Antibody swaps against a RelE/ParE family toxin

The target is a type II toxin-antitoxin system RelE/ParE family toxin from unclassified Chloroflexota.

Target sequence: MYEINLSKKVEKELKNLRRSQPKHASQVKEKIDSLAYNPRSQDSKKVITRPEYLRVDSGEYRIFYKVFDNRKEIEIYRVDPRKDAFRW

Starting antibody Fv, numbered sequentially along each chain: VH: QVQLQQSGAELVKPGASVKLSCKASGYIDENDVMQWVKQRPGQGLEWIGEIFPEDGETNYNQKFKGKATLTVDTSSSTAYMQLSSLTSEDSAVYYCANQLPGRSYWGQGTTLTVSS VL: DVVMTQTPLSLPVSLGDQASISCRSSQSLLNSFGNSRLHWYLQKPGQSPKLLIYKASKRQSGVPDRFSGSGSGTDFTLKISRVEAEDLGVYFCSQSLSDDYTFGGGTKLEIK

Co-folded model of the target and the binder:
């Protein structure tokens, strides 16, 4: 089981999302938690412009992350609305 | 491995402004947050503020609002801090620091001396 | 603002001693994933600070195992099991949970 580490930016974004759209925030958190058991799920894709990163979707949100197999850790770097997901 | 290279020492007169730089290796927008920290001789660390290179959003320590202005230029992978209306109390070493989950990288520091 | 209080301010030791440094926050540092956003740095004379411990108890890569961190919530401890000369300097705790990134006042580890 991999340990989940959130960036400061993601922690801030999830805090704001919990206040404004709590059901979406819960779904995003559940998806993030699921990565601990399966970091490279069927719906996980490489980020084309930054192939060391992976992405998964949770409803209308895209989660960008990196897997560190040697440490058994996952770092969550961004959570964006899918329509507004920034190009990296 | 992130490497941060800060600009050289500055000697300035009271009332002037100075702009310090912090150049990151690689893409600066892969940095979660770039922070700036003040340390006067023999003193502890004082957080000035931070900038998120991806969108330019900033947070400032209330003490430094109006004193410090943080910016970033993603095309040159460089973060900047401008300090205005300098006084002798601004004489210090200034660090930039890149914070990532489980990793923290610091520049070598820039010494600022404000002297008449 | 989250206030970080370190004790002691100065810790004189003999080489080979165990050292213990306390850090207390004015608010809980647990995030929604159960991580304590509490970190420990060492600043040696003339150098920039270096990360030793993140998330209260995780050693940064390359940090000797004589360094250990413990605690959760508001009360945290850094221990050095056998102090070596290279361990001397000023130790800072910091928090990264709030919008502000605040530091404790520092603990100077020095020879008796």
């Amino acid at each position: 089981m991999y340990e989940i580490n959130l960036s400061k930016k993601v922690e801030k974004e999830l805090k704001n999302l919990r206040r404004s759209q709590p059901k979406h925030a819960s779904q995003v958190k559940e998806k993030i938690d699921s990565l601990a058991y399966n970091p490279r799920s069927q719906d996980s894709k490489k980020v084309i412009t930054r192939p060391e990163y992976l992405r998964v979707d949770s409803g209308e949100y895209r989660i960008f992350y990196k897997v560190f197999d040697n440490r058994k850790e996952i770092e969550i770097y961004r959570v964006d609305p899918r329509k507004d997901a920034f190009r990296w | 491995q992130v490497q941060l290279q800060q600009s050289g020492a500055e000697l300035v007169k009271p009332g002037a402004s100075v702009k310090l730089s912090c150049k990151a290796s690689g893409y600066i927008d892969e940095n979660d947050v770039m922070q700036w920290v003040k340390q006067r001789p023999g003193q502890g660390l004082e957080w000035i503020g931070e900038i998120f290179p991806e969108d330019g959003e900033t947070n400032y320590n209330q003490k430094f609002k109006g004193k410090a202005t943080l910016t970033v230029d993603t095309s040159s992978s460089t973060a900047y801090m401008q300090l205005s209306s300098l006084t002798s109390e601004d004489s210090a070493v200034y660090y930039c620091a890149n914070q990532l989950p489980g990793r923290s990288y610091w520049g070598q520091g820039t010494t600022l001396t404000v002297s008449s | 603002d989250v206030v970080m209080t370190q004790t002691p301010l100065s810790l004189p030791v003999s080489l080979g001693d165990q050292a213990s440094i306390s850090c207390r926050s004015s608010q809980s540092l647990l995030n929604s994933f159960g991580n304590s956003r509490l970190h420990w740095y060492l600043q040696k004379p003339g150098q920039s600070p270096k990360l030793l411990i993140y998330k209260a108890s995780k050693r940064q890569s390359g940090v000797p195992d004589r360094f250990s961190g413990s605690g959760s919530g508001t009360d945290f401890t850094l221990k050095i099991s056998r102090v070596e000369a290279e361990d001397l300097g000023v130790y800072f705790c910091s928090q990264s949970l709030s919008d502000d990134y605040t530091f404790g006042g520092g603990t100077k580890l020095e020879i008796k």

Every structure and every change in binding described here comes from computation, not from measurement.

What happens with heavy-chain E54M and light-chain F33I together? Heavy-chain Glu54 forms salt bridges with target Lys9 and Arg78, though it sits near the like-charged Asp80. Light-chain Phe33 rests against target Ile4, Leu6, Lys29 and Ile32. The pair is predicted to weaken binding, so the starting design remains the parent, the best so far on which each trial builds. The variant has no reliable bound structure. Either the lost charge or the smaller hydrophobic side chain could be responsible.

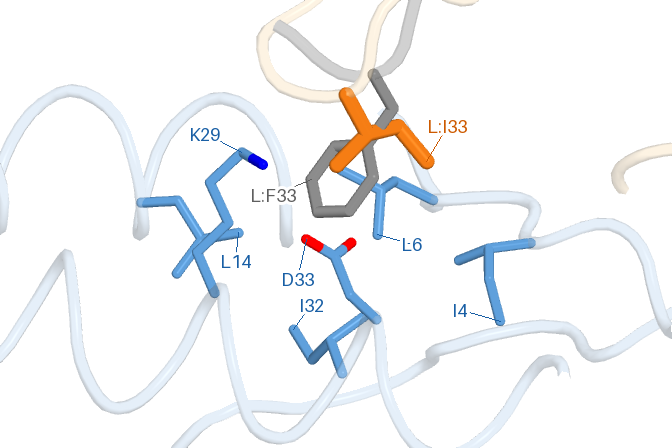
Light-chain F33I, with the old side chain gray, the new one orange, and target residues including Ile4, Leu6, Lys29 and Ile32 blue. The close-ups each come from a single predicted structure, whose polar contacts are dashed; the text follows the consensus of the predictions, so the two can differ.

How does light-chain N35P/D99G/D100F fare? Asn35 in CDR-L1 grazes target Glu3, Ile4 and Asn5. In CDR-L3, the backbone of Asp99 hydrogen-bonds to target Lys8, which Asp100 only brushes. These swaps are predicted to weaken binding and are dropped. The new contacts are uncertain, but proline and glycine may disturb the loops, and two acids vanish from beside a lysine.

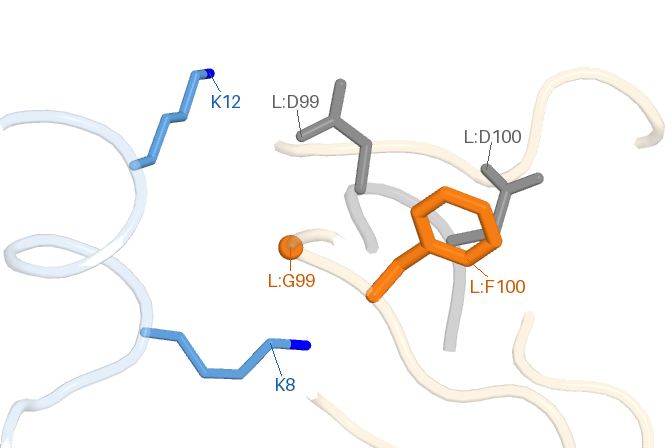
Light-chain D99G/D100F with target Lys8 and Lys12.

What does heavy-chain D32N do? Asp32 in CDR-H1 lies against target Ser7 and hydrogen-bonds to the backbone of Lys8 and Lys9. The swap is predicted to weaken binding, and the parent stays. No dependable pose emerges. Since asparagine is nearly the same size, the negative charge probably matters beside these lysines.

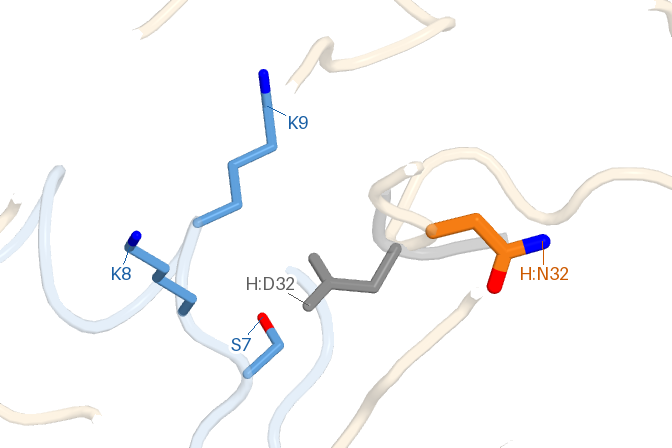
Heavy-chain D32N with target Ser7, Lys8 and Lys9.

What about heavy-chain L100Y? Leu100 in CDR-H3 makes no consistent contact with the target. Tyrosine here is predicted to weaken binding and is not kept. The variant cannot be placed with confidence, and the contacts do not explain the loss.

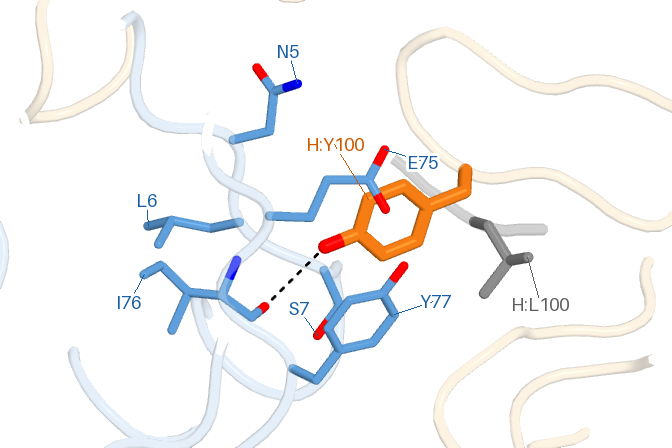
Heavy-chain L100Y with target Asn5 to Ser7 and Glu75 to Tyr77.

How does heavy-chain E30S/D32F combine with light-chain D100S? Heavy-chain Glu30 leans on target Arg50 and forms a salt bridge with it, close to target Glu52. Heavy-chain Asp32 holds the target's Ser7 to Lys9 stretch, and light-chain Asp100 skims target Lys8. Binding is predicted to weaken, leaving the parent unchanged. The bound geometry is unclear. Losing heavy-chain Asp32 may contribute, as with D32N, but this trial cannot separate the swaps.

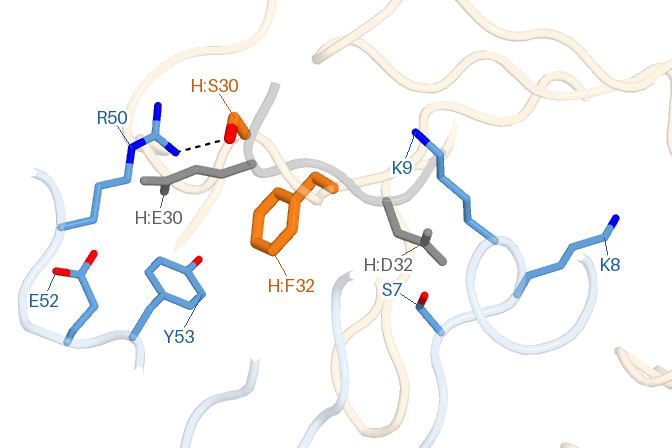
Heavy-chain E30S/D32F with target Ser7, Lys8, Lys9, Arg50 and Glu52.

What follows from heavy-chain E57Y with light-chain S32R/K58H? Heavy-chain Glu57 pairs with target Lys12, and light-chain Lys58 with target Glu3. Light-chain Ser32 just reaches target Arg18 and Lys29. The combination is predicted to weaken binding and is set aside. There is no trustworthy pose, but it plausibly gives up both salt bridges while putting a positive charge beside a basic patch.

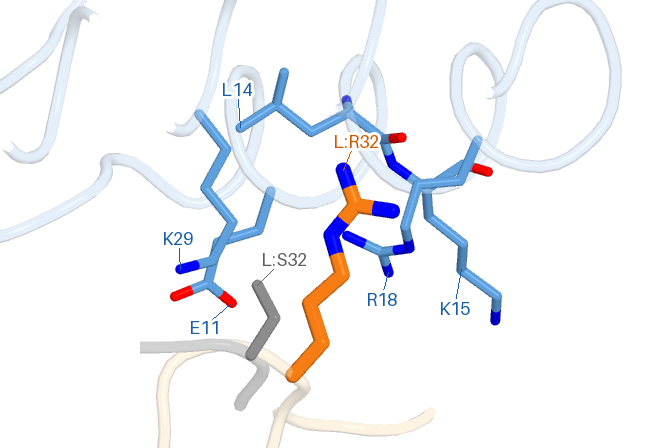
Light-chain S32R laid onto the parent's pose, with target Glu11, Lys15, Arg18 and Lys29.

What is the effect of heavy-chain R103K? Arg103 in CDR-H3 makes a salt bridge with target Glu75 and a hydrogen bond to Tyr77. Lysine is predicted to weaken binding, so arginine stays. Although the new contacts are unresolved, the charge is preserved, which suggests that arginine's reach or its broad, flat guanidinium group matters.

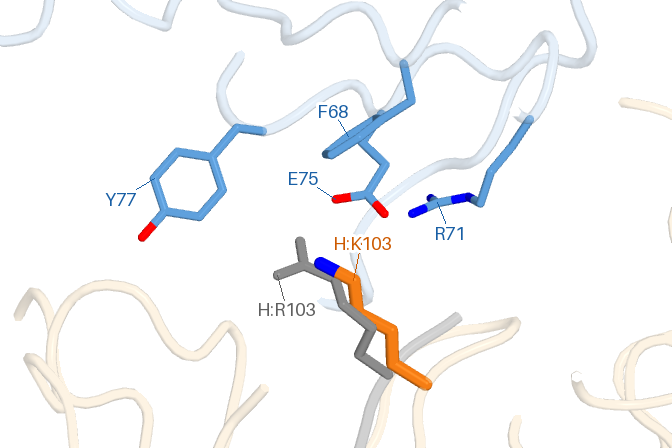
Heavy-chain R103K with target Phe68, Arg71, Glu75 and Tyr77.

How does heavy-chain E30A/F52P/R103K compare with the parent? Glu30 pairs with target Arg50, Phe52 in CDR-H2 lies along target Lys9, and Arg103 engages target Glu75 and Tyr77. The set is predicted to weaken binding and is discarded. No clear pose results. R103K was unfavorable alone, so little can be concluded about the other two swaps.

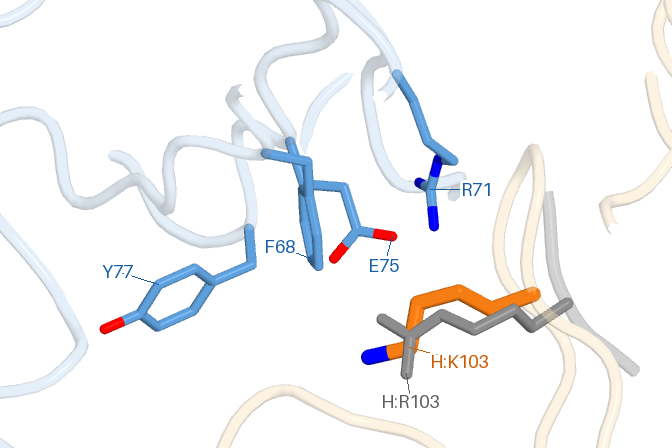
The heavy-chain R103K swap of this set, with target Phe68, Arg71, Glu75 and Tyr77.

And heavy-chain F52Y/R103K with light-chain F33I? Heavy-chain Phe52 and Arg103 meet target Lys9 and the Glu75 region respectively, while light-chain Phe33 covers the patch around target Ile4 and Leu6. This trial is predicted to weaken binding, and the parent stands. The variant's placement is uncertain, and R103K again clouds the reading. F33I has now appeared in two unfavorable variants, but never alone.

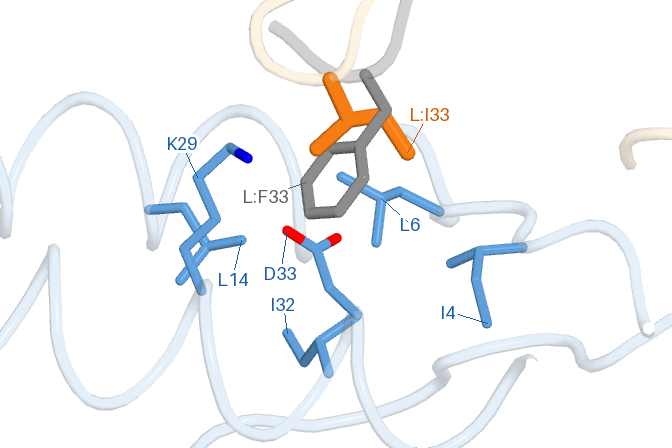
Light-chain F33I with target Ile4, Leu6, Leu14, Lys29 and Ile32.

What does heavy-chain W in place of Arg103, the swap R103W, change? It replaces the partner of target Glu75 and Tyr77 with a large neutral ring. Binding is predicted to weaken, and the swap is dropped. No firm structure is available, but tryptophan cannot form the salt bridge, and its bulk apparently does not compensate.

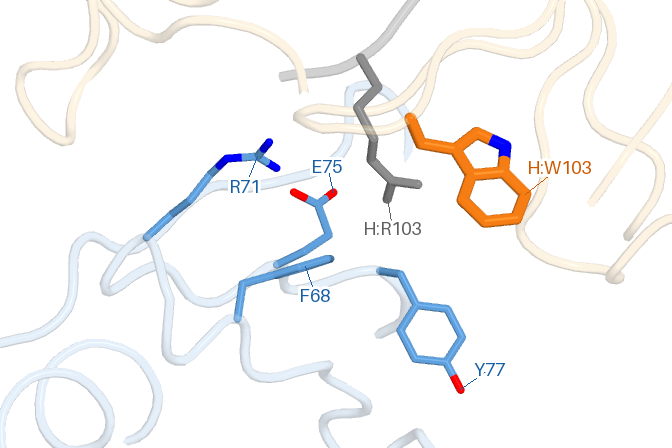
Heavy-chain R103W with target Phe68, Arg71, Glu75 and Tyr77.

What comes of heavy-chain E30V/N31Y? In CDR-H1, Glu30 has its salt bridge to target Arg50 and its like-charged neighbor, target Glu52, while Asn31 has no lasting contact. The pair is predicted to strengthen binding and becomes the parent.

Tyr31 settles against target Tyr53, Tyr77 and Arg78, and Val30 only grazes target Arg50. Elsewhere, light-chain Lys55 gains a hydrogen bond to the backbone of target Ile4, while heavy-chain Asp32 loses its hydrogen bonds and heavy-chain Glu57 its bridge to target Lys12. The gain may reflect aromatic packing, relief of repulsion from Glu52, or both.

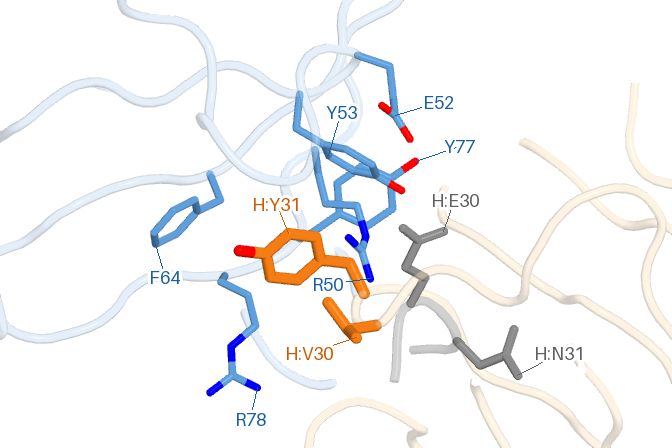
Heavy-chain E30V/N31Y with target Arg50, Glu52, Tyr53, Tyr77 and Arg78.

How does heavy-chain Y27L fare? In this parent, Tyr27 in CDR-H1 rests on target Arg50. Predicted binding is about the same, and the swap is not carried forward. Leucine makes no persistent contact, and light-chain Phe33 shifts from target Glu11 to Ile32. Packing against Arg50 therefore seems to contribute little.

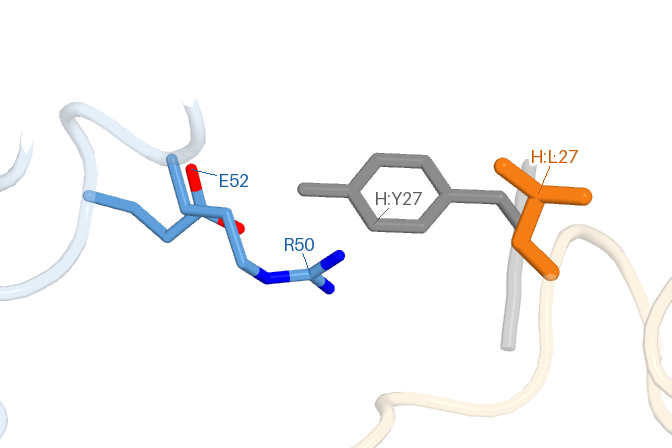
Heavy-chain Y27L with target Arg50 and Glu52.

What happens with heavy-chain Y31W/R103Q? Tyr31 sits on target Tyr53, Tyr77 and Arg78. Arg103 holds target Glu75 and Tyr77, though it is near the like-charged Arg71. The pair is predicted to weaken binding greatly, and the parent stays. The new contacts cannot be assigned. Losing arginine fits the earlier results at that position, but the larger ring at 31 may also cost something.

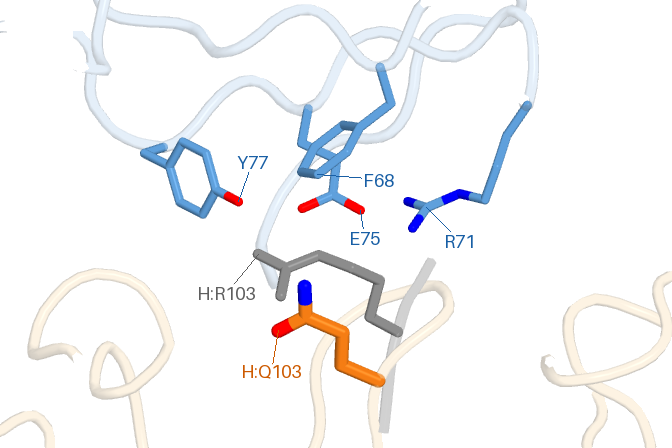
Heavy-chain R103Q with target Phe68, Arg71, Glu75 and Tyr77.

What does heavy-chain P101F do? Pro101 in CDR-H3 touches target Asn5 and Ser7. This single swap is predicted to strengthen binding greatly and joins the parent.

Phe101 keeps those contacts and extends to target Leu6, Glu75, Ile76 and Tyr77, spanning two strands. The ring probably covers surface that proline is too small to reach, and removing proline may also let the loop adjust. Around it, heavy-chain Phe52 now meets target Lys8, heavy-chain Asn59 hydrogen-bonds to target Lys12, and light-chain Phe33 returns to target Ile4. Heavy-chain Arg103 loses its hydrogen bond to target Tyr77 but keeps the Glu75 salt bridge, suggesting that the hydrogen bond is dispensable.

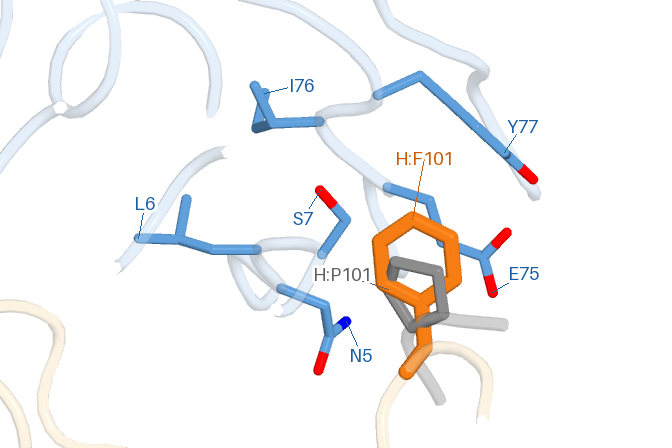
Heavy-chain P101F with target Asn5, Leu6, Ser7, Glu75, Ile76 and Tyr77.

What about heavy-chain D29G/Y31H/R103F? In the current parent, Asp29 brushes target Tyr53, Tyr31 no longer has a stable contact, and Arg103 pairs with target Glu75. Binding is predicted to weaken sharply, so none is kept. No credible pose is found. The missing arginine is a likely contributor, although glycine could also loosen CDR-H1.

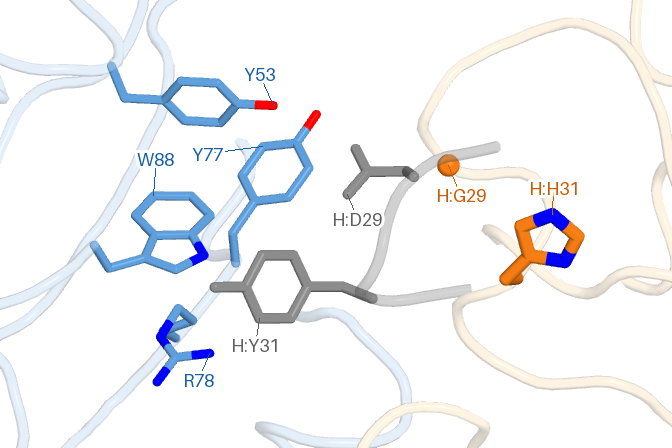
Heavy-chain D29G/Y31H laid onto the parent's pose, with target Tyr53, Tyr77, Arg78 and Trp88.

How does heavy-chain E57D combine with light-chain S32D/K58R? Heavy-chain Glu57 now pairs with target Lys9. Light-chain Ser32 skims target Arg18 and Lys29, and light-chain Lys58 bridges target Glu3 and Glu73. Together the swaps are predicted to strengthen binding, and all are kept.

Heavy-chain Asp57 forms salt bridges with target Lys9 and Lys12. Light-chain Asp32 pairs with target Arg18 and lies against Lys29, while light-chain Arg58 retains both acidic partners. Heavy-chain Asp29 also gains a salt bridge to target Lys66. Better charge matching is the likely reason, consistent with the loss when these same positions carried tyrosine, arginine and histidine, though no single swap can take the credit.

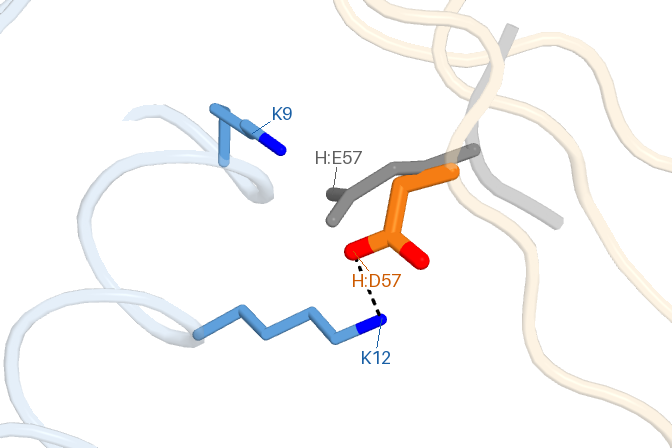
Heavy-chain E57D with target Lys9 and Lys12.

The best design overall carries heavy-chain E30V/N31Y/E57D/P101F and light-chain S32D/K58R. Its interface is modelled with confidence, and it is predicted to bind far more strongly than the starting antibody.

Final sequence: VH: QVQLQQSGAELVKPGASVKLSCKASGYIDVYDVMQWVKQRPGQGLEWIGEIFPEDGDTNYNQKFKGKATLTVDTSSSTAYMQLSSLTSEDSAVYYCANQLFGRSYWGQGTTLTVSS VL: DVVMTQTPLSLPVSLGDQASISCRSSQSLLNDFGNSRLHWYLQKPGQSPKLLIYKASRRQSGVPDRFSGSGSGTDFTLKISRVEAEDLGVYFCSQSLSDDYTFGGGTKLEIK

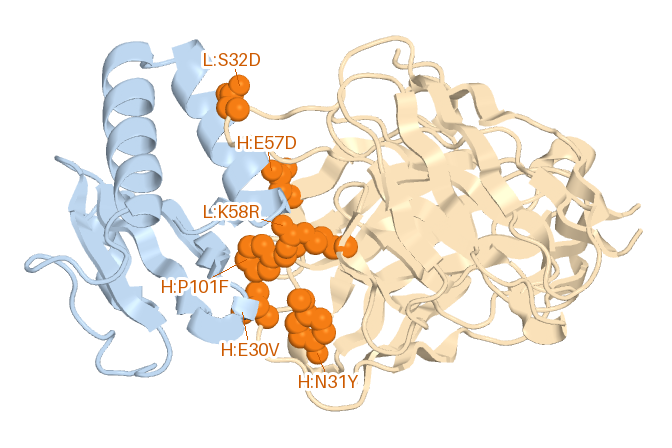
The whole final complex, with the target pale blue, the antibody pale orange, and side chains that differ from the start as orange spheres.

What does this target want from a binder? The predictions most clearly favor phenylalanine at heavy-chain 101, lying across the target strands that carry Asn5 and Tyr77, with arginine at heavy-chain 103 to meet target Glu75. They also favor valine and tyrosine together at heavy-chain 30 and 31, although in the final model it is Val30 that rests on target Tyr53 and Tyr77. Rings remain at light-chain 33, on the hydrophobic patch around target Ile4, and at heavy-chain 52, among the target's lysines, but neither position was tested alone.

Around this packing, the predictions favor complementary charges. Acids at heavy-chain 32, 50, 55 and 57 face target Lys8, Lys9 and Lys12. Heavy-chain Glu54 meets target Arg78, and light-chain Asp32 and Asp99 meet target Arg18 and Lys15. Basic side chains at light-chain 37, 55 and 58 answer target Glu11, Glu3 and Glu73.

The predictions argue against replacing heavy-chain Arg103, even with lysine, neutralizing heavy-chain Asp32, or putting tyrosine at heavy-chain 100. Less certainly, because the swaps came in groups, they disfavor a positive charge at light-chain 32 and the removal of acids from CDR-H2 or CDR-L3.